The site on the circadian clock protein KaiB, from a Deltaproteobacteria bacterium, poses a mixed chemical problem. Leucines and isoleucines from its strands and helices lie beside a glutamate, an arginine and exposed backbone, so a binder has to cover nonpolar surface without leaving polar groups buried and unpaired. The binder here is a nanobody, and both chains are numbered sequentially. All structures and binding outcomes below are computed rather than measured in experiments.

Target sequence: MEGHANGKEGHLLRMRLFVAGNQPNSRLARETLERIWQEHLRDRCVLEVVDVLEDFRPALEEKVFVAPTLVIYEASSQIRLVGSLSEPSRLLNLLGIQGEAKRA

Starting nanobody: QVQLVESGGGLVQPGGSLRLSCAASGFTFSSYWMNWYRQVPGQGLEWVTSIQTDGTTRYADSVKGRFTVSRDNPKSTVSLQMNSLKPEDTGVYYCMARRGIFGPPEHWGQGTQVTVSS

Computed backbone of the complex, before any changes:
């Protein structure tokens, strides 16, 4: 019997990418995530980009102390990926779409 | 034939402990996230915990600090150690296997009853 997933099949996955302006790792993370989002996530996901140099409050509330950090809200919990996302296959595998990466 | 078989449920007093086990067969266990859900009478299924392929764990707030999930890939088992049990933990506990966040629930066990009562 489907459980918690019962209410999630029609819901979009929520994600927040915390960045520090245009610093190199933040820029790479943003570029990599936006490419993955356009190729695989547009109809599956809501992405918010939070620049901690403009407003650090959301990062403090989420206890995010390193930029860039991607926070994925799943199953009433969070999954965090710290760093530039330079190996995009890790994110794709986590999302369960590794075989879909070729469309990029 | 794919199987997930839960065991270890039972009747326990508040404050007690139980250890659930879920034995898997018929699929490549190490490639799946393993999950525990529970059905509480009068409510829908509730996510309890997940353990990812790399061993990373997550817990619902209601069980953090009391429950510990683990996996043994060579034995194709996932276990749930439940300590400091409360009456609200009563329910049928199911294990479930899926492949990542967008992976659908591919396999479910039959469930094991946990009852926390004086």

In the starting model, CDR3 residues Ile101 and Phe102 rest against the target's aliphatic patch around Leu13 and Leu95 and form main-chain hydrogen bonds there. The binder's Arg58 and Arg98 pair with target Glu74. Trp33 of CDR1 covers target Ile79 and Leu94, while framework Trp47 lies along target Ala75, Ser76 and Ser77.

The first mutant, Tyr59Gln/Ile101Tyr, is strongly disfavored by the calculation. Tyr59 in CDR2 only grazes target Ser77, whereas Ile101 sits among target Leu13, Ile72, Glu74, Ile79, Leu94 and Leu95. The mutant cannot be placed reliably on KaiB. A bulky phenol may crowd this patch, though the two mutations are not separated here.

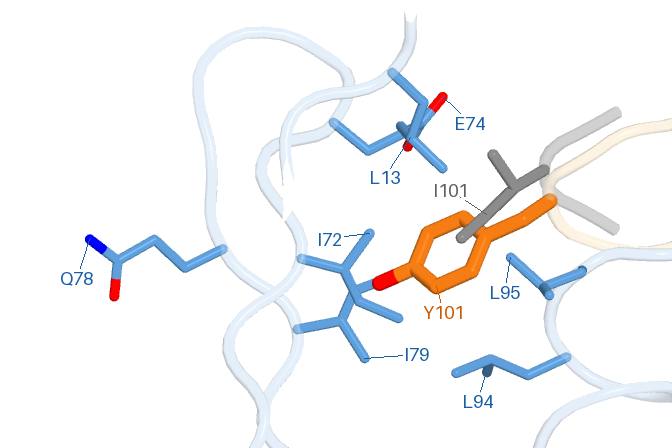
Ile101Tyr overlaid on the earlier pose near target Leu13, Ile72 and Ile79, with the old side chain gray, the new one orange and target residues blue. The close-ups each come from a single predicted structure, whose polar contacts are dashed; the text counts only contacts that most of the models share.

The calculation also strongly disfavors Arg98Tyr/Ile101Met, both in CDR3. Tyrosine lacks the charge that lets Arg98 form a salt bridge with target Glu74, and methionine replaces a compact, branched side chain with a longer, flexible one. No dependable complex emerges, and either mutation could be responsible.

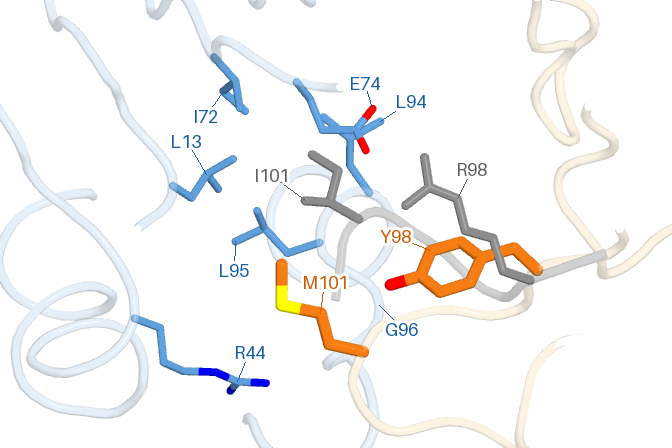
Arg98Tyr/Ile101Met superimposed on the earlier pose, with target Leu13, Glu74, Leu94 and Leu95.

Arg98Lys/Gly103Pro is favored by the calculation and becomes the best design so far. Lys98 keeps the positive charge but makes only glancing contact with target Glu74. Further along CDR3, Gly103 merely brushes target Leu95, whereas proline rests against target Gly96. The added packing and a stiffer loop may outweigh the weakened charge pairing, although this mutant alone cannot assign the credit.

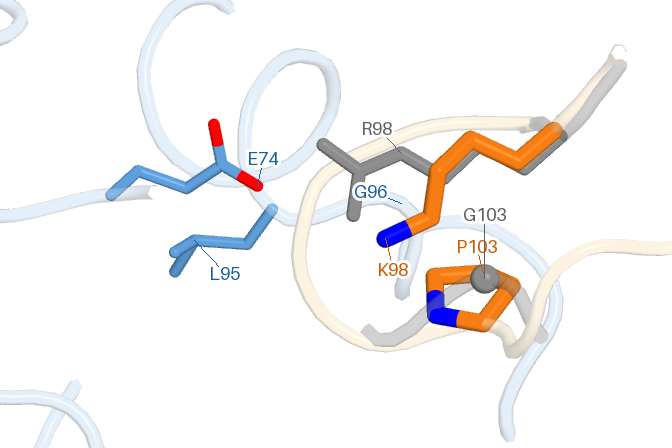
Arg98Lys/Gly103Pro beside target Glu74, Leu95 and Gly96.

On this new background, Trp33Pro/Phe102Met/Pro103Asp is heavily disfavored. It removes the indole covering target Ile79 and Leu94, the phenyl ring against target Leu13, Leu41 and their neighbors, and the proline on target Gly96. With so much nonpolar surface altered and no trustworthy placement, the loss cannot be traced to one position.

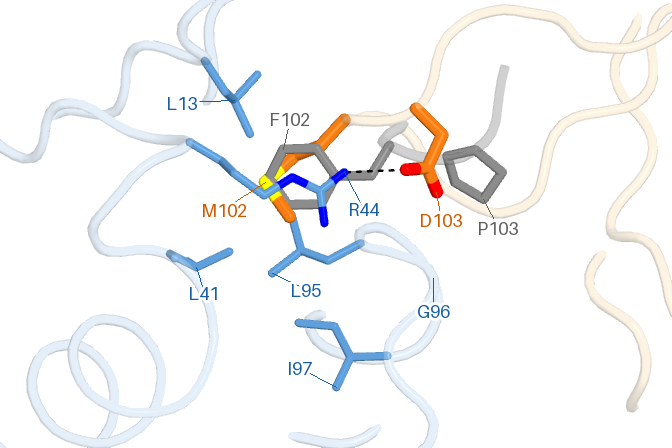
Phe102Met and Pro103Asp with target Leu13, Leu41, Arg44 and Gly96.

Ile101Tyr alone is strongly disfavored relative to the best design so far. Isoleucine fits against the aliphatic patch while its backbone hydrogen-bonds to target Leu94 and Leu95; with tyrosine, the model finds no convincing arrangement. This mutation is therefore damaging by itself, perhaps because of the ring's size or the cost of burying a hydroxyl.

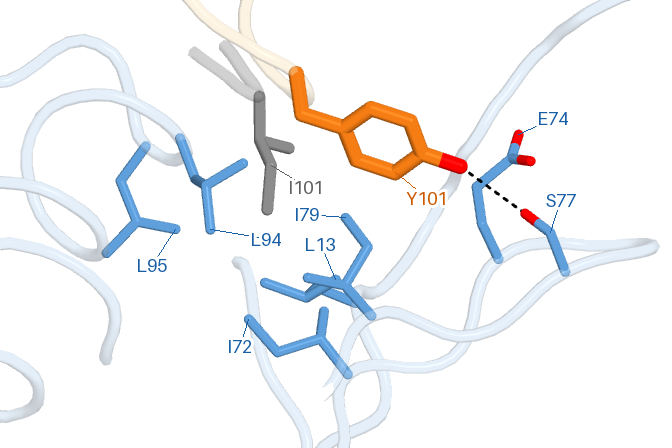
Ile101Tyr among target Leu13, Ile72, Glu74, Ile79, Leu94 and Leu95.

The calculation favors Phe102Ile, which is carried forward with Lys98 and Pro103. Isoleucine retains the contacts with target Leu13, Arg44, Leu95 and Ile97, along with the main-chain bond to Leu95, but no longer reaches target Leu41. The contacts alone do not explain the gain. A smaller aliphatic group may simply settle more easily against this surface.

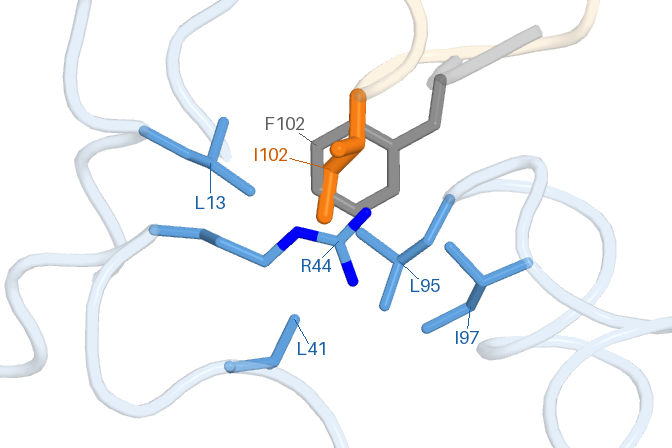
Phe102Ile with target Leu13, Leu41, Arg44, Leu95 and Ile97.

The reversion Pro103Gly is strongly disfavored. Packing against target Gly96 gives way to a faint contact with target Leu95. This single mutation shows that proline matters in the present loop, plausibly through both its ring contact and its restriction of backbone motion.

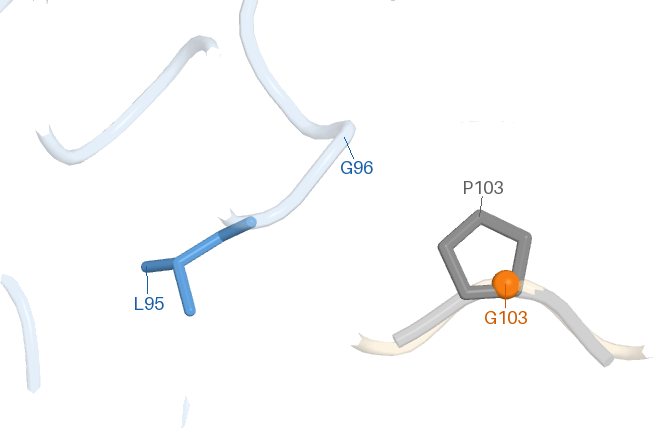
Pro103Gly next to target Leu95 and Gly96.

Ile102Leu/Pro103Gly is disfavored by the calculation, though less severely. Leu102 still meets target Leu13, Arg44 and Leu95 but loses Ile97, and Gly103 again gives up the packing on target Gly96. Leucine appears to suit a neighboring glycine better than isoleucine does, for reasons the contacts leave unclear.

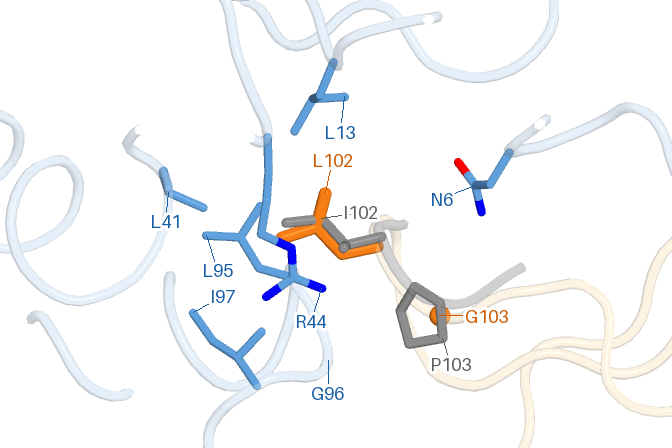
Ile102Leu/Pro103Gly near target Leu13, Arg44, Leu95, Gly96 and Ile97.

For Arg58His/Arg99Asn/Ile102Asp, the result is a strongly disfavored design. Arg58 in CDR2 engages both the carboxylate and the backbone of target Glu74 and leans on target Ile79, roles that a shorter, mostly neutral histidine is unlikely to fill. Arg99 in CDR3 only skims target Gly96, while Asp102 brings a charge to a largely nonpolar contact. The mutant has no reliable docking geometry to distinguish these effects.

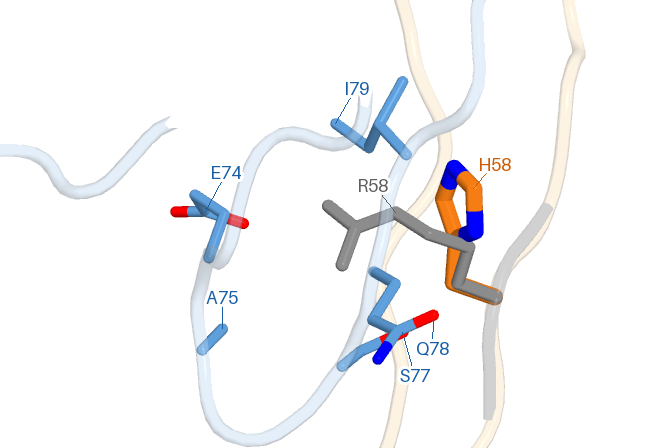
Arg58His laid onto the earlier pose beside target Glu74, Ser77 and Ile79.

Gln52Ser/Arg58Ser/Gly100Leu is likewise disfavored by a wide margin. Gln52 in CDR2 lightly touches target Ile79 and Leu94, and Gly100 in CDR3 lies just within reach of target Leu94 to Gly96. The mutant's placement is uncertain. Serine cannot reproduce the Arg58 salt bridge, and leucine at 100 could obstruct the loop's approach.

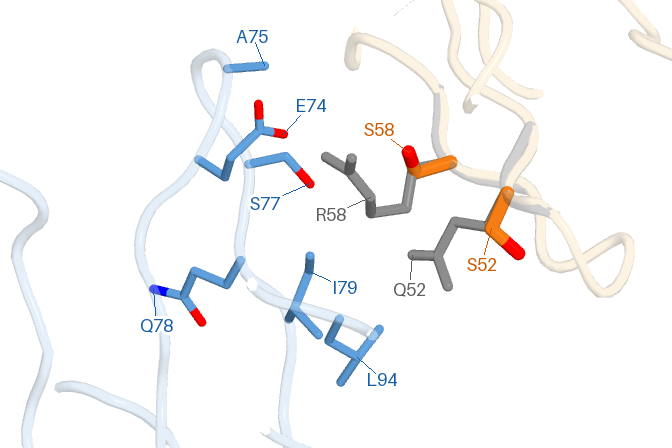
Gln52Ser and Arg58Ser overlaid on the earlier pose, with target Glu74, Ile79 and Leu94.

Arg99Thr/Gly100Leu/Ile101Val, which alters consecutive CDR3 residues, is strongly disfavored by the calculation. The first two have only marginal target contacts beforehand, but glycine may permit a backbone shape that leucine resists. Valine keeps the branching of Ile101 while offering less surface to the aliphatic patch. No credible complex is obtained, so both explanations remain tentative.

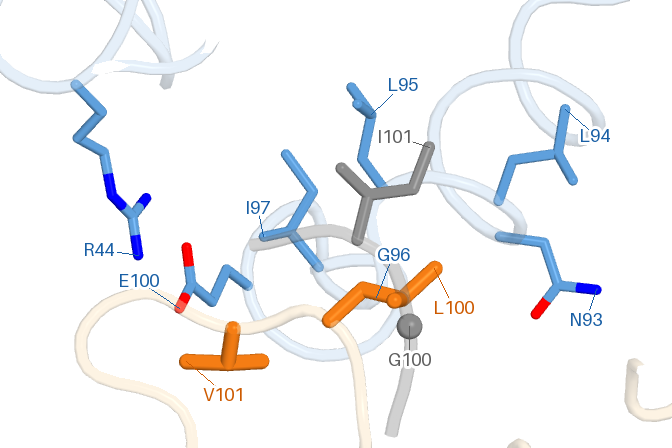
Gly100Leu and Ile101Val mapped onto the earlier pose near target Leu94, Leu95 and Gly96.

Thr56Arg/Pro103Gly is also heavily disfavored. Thr56 in CDR2 has no persistent target contact, whereas Pro103 rests on target Gly96, and the mutant lacks a well-defined binding mode. Since removing this proline is already costly alone, the result says little about arginine at 56.

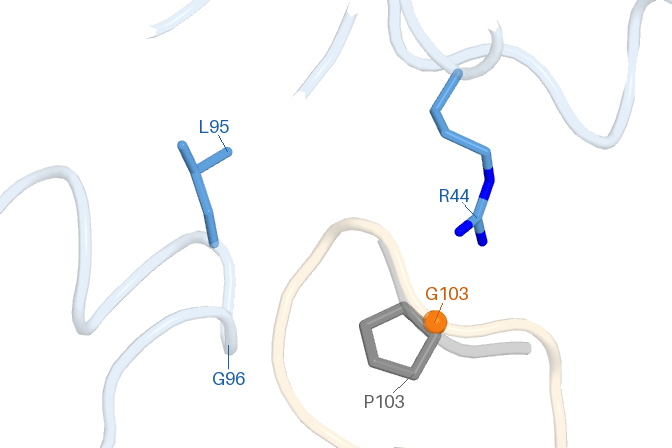
Pro103Gly with target Arg44, Leu95 and Gly96.

Ile102Leu/Pro104Gly is disfavored against the best design so far. Leu102 reaches target Leu41 but loses target Ile97 and the main-chain bond to Leu95. Position 104 in CDR3 makes no lasting contact as either residue. Elsewhere, binder Arg58 gains a hydrogen bond to target Ser77, but Ile101 loses its packing on target Ile79 and its bond to Leu95, and Pro103 leaves target Gly96. These changes suggest that the loop as a whole sits less well.

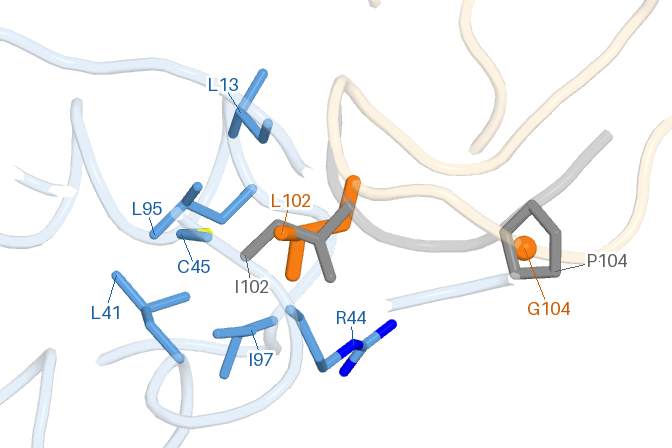
Ile102Leu/Pro104Gly with target Leu13, Leu41, Arg44, Leu95 and Ile97.

Ile101Phe is strongly disfavored by the calculation. Isoleucine fits closely among target Leu13, Ile72, Ile79, Leu94 and Leu95, whereas the mutant settles into no dependable arrangement. Phenylalanine fares poorly just as tyrosine does, so aromatic bulk or shape is a likelier obstacle than the hydroxyl.

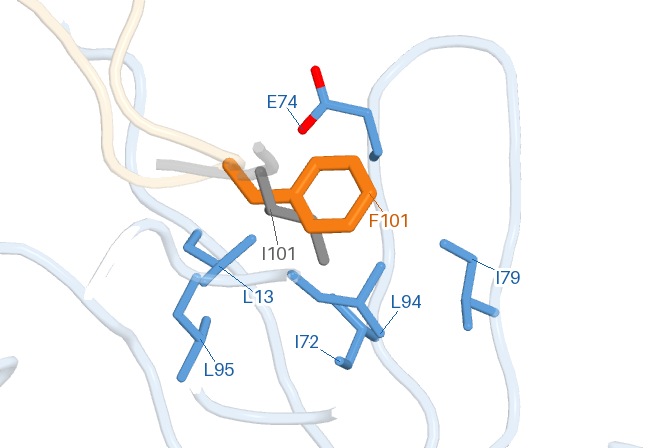
Ile101Phe among target Leu13, Ile72, Ile79, Leu94 and Leu95.

Gly100Ala/Ile101Arg/Ile102Asp is disfavored by a large margin. Both isoleucines facing the target's aliphatic patch become charged, and a methyl group is added where glycine skirts target Leu94 to Gly96. The model cannot position this mutant with confidence. The cost of stripping water from the charges is a plausible cause, although no mutation is isolated.

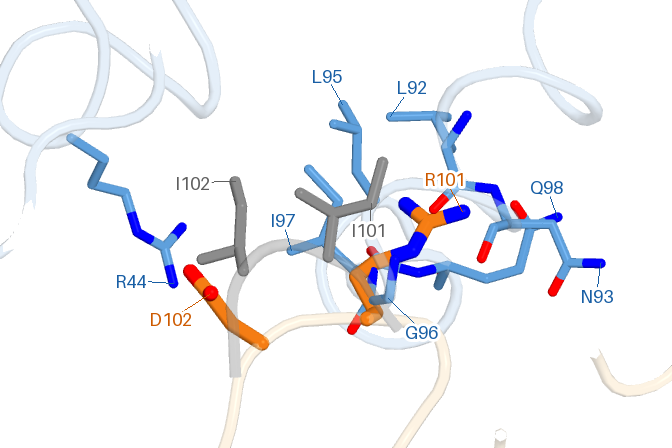
Ile101Arg and Ile102Asp superimposed on the earlier pose near target Arg44, Leu95 and Ile97.

Ile102Leu/Pro103Gly/Pro104Gly is favored by the calculation, and all three mutations are kept. Leu102 gives up target Ile97 but retains Leu13, Arg44 and Leu95, preserves the main-chain bond to Leu95, and adds a hydrogen bond from its own backbone to target Arg44. Gly103 exchanges proline's packing on target Gly96 for a main-chain bond to target Leu95. Gly104 still has no steady contact, and binder Arg58 gains a bond to target Ser77.

Unlike proline, glycine has an amide hydrogen to donate, and a second glycine may let the loop turn to use it. Leu102 with either glycine alone is disfavored, so the benefit depends on the combination.

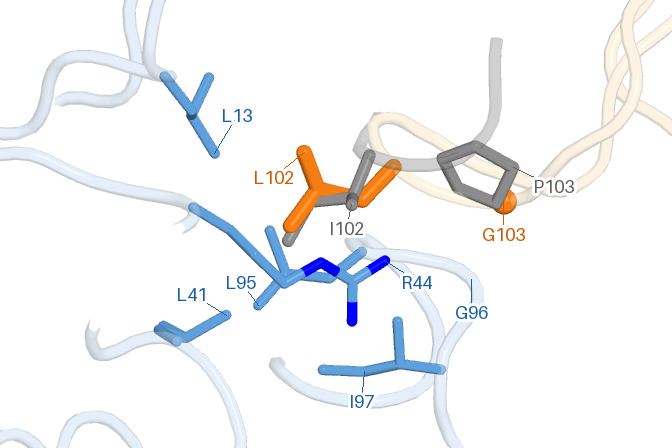
Ile102Leu and Pro103Gly beside target Leu13, Arg44, Leu95 and Gly96.

The best design overall carries Arg98Lys/Phe102Leu/Pro104Gly, with position 103 back at its original glycine. The calculation strongly favors it over the start and predicts its interface with confidence, including a salt bridge from Lys98 to target Glu74.

Final nanobody: QVQLVESGGGLVQPGGSLRLSCAASGFTFSSYWMNWYRQVPGQGLEWVTSIQTDGTTRYADSVKGRFTVSRDNPKSTVSLQMNSLKPEDTGVYYCMAKRGILGGPEHWGQGTQVTVSS

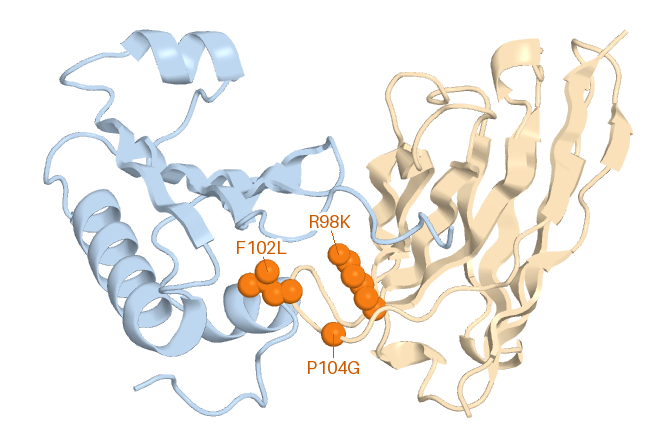
The final complex, with KaiB pale blue, the nanobody pale orange and side chains that differ from the start as orange spheres.

Against this target, the predictions favor a CDR3 that lays aliphatic side chains on the patch around KaiB Leu13 and Leu95 while pairing its backbone with that of Leu94 and Leu95. Binder position 101 is best left as isoleucine, and position 102 suits isoleucine when followed by two prolines or, better, leucine when followed by two glycines. Around this core, the favored designs keep Arg58 and a positive residue at 98 near target Glu74, with Trp33 and Trp47 covering adjacent surface, although none of these is tested alone. The predictions argue against aromatic rings at 101 and against replacing just one of the two prolines with glycine. On the weaker evidence of combined mutations, they also discourage charges at 101 or 102, a side chain at 100, and the loss of Arg58.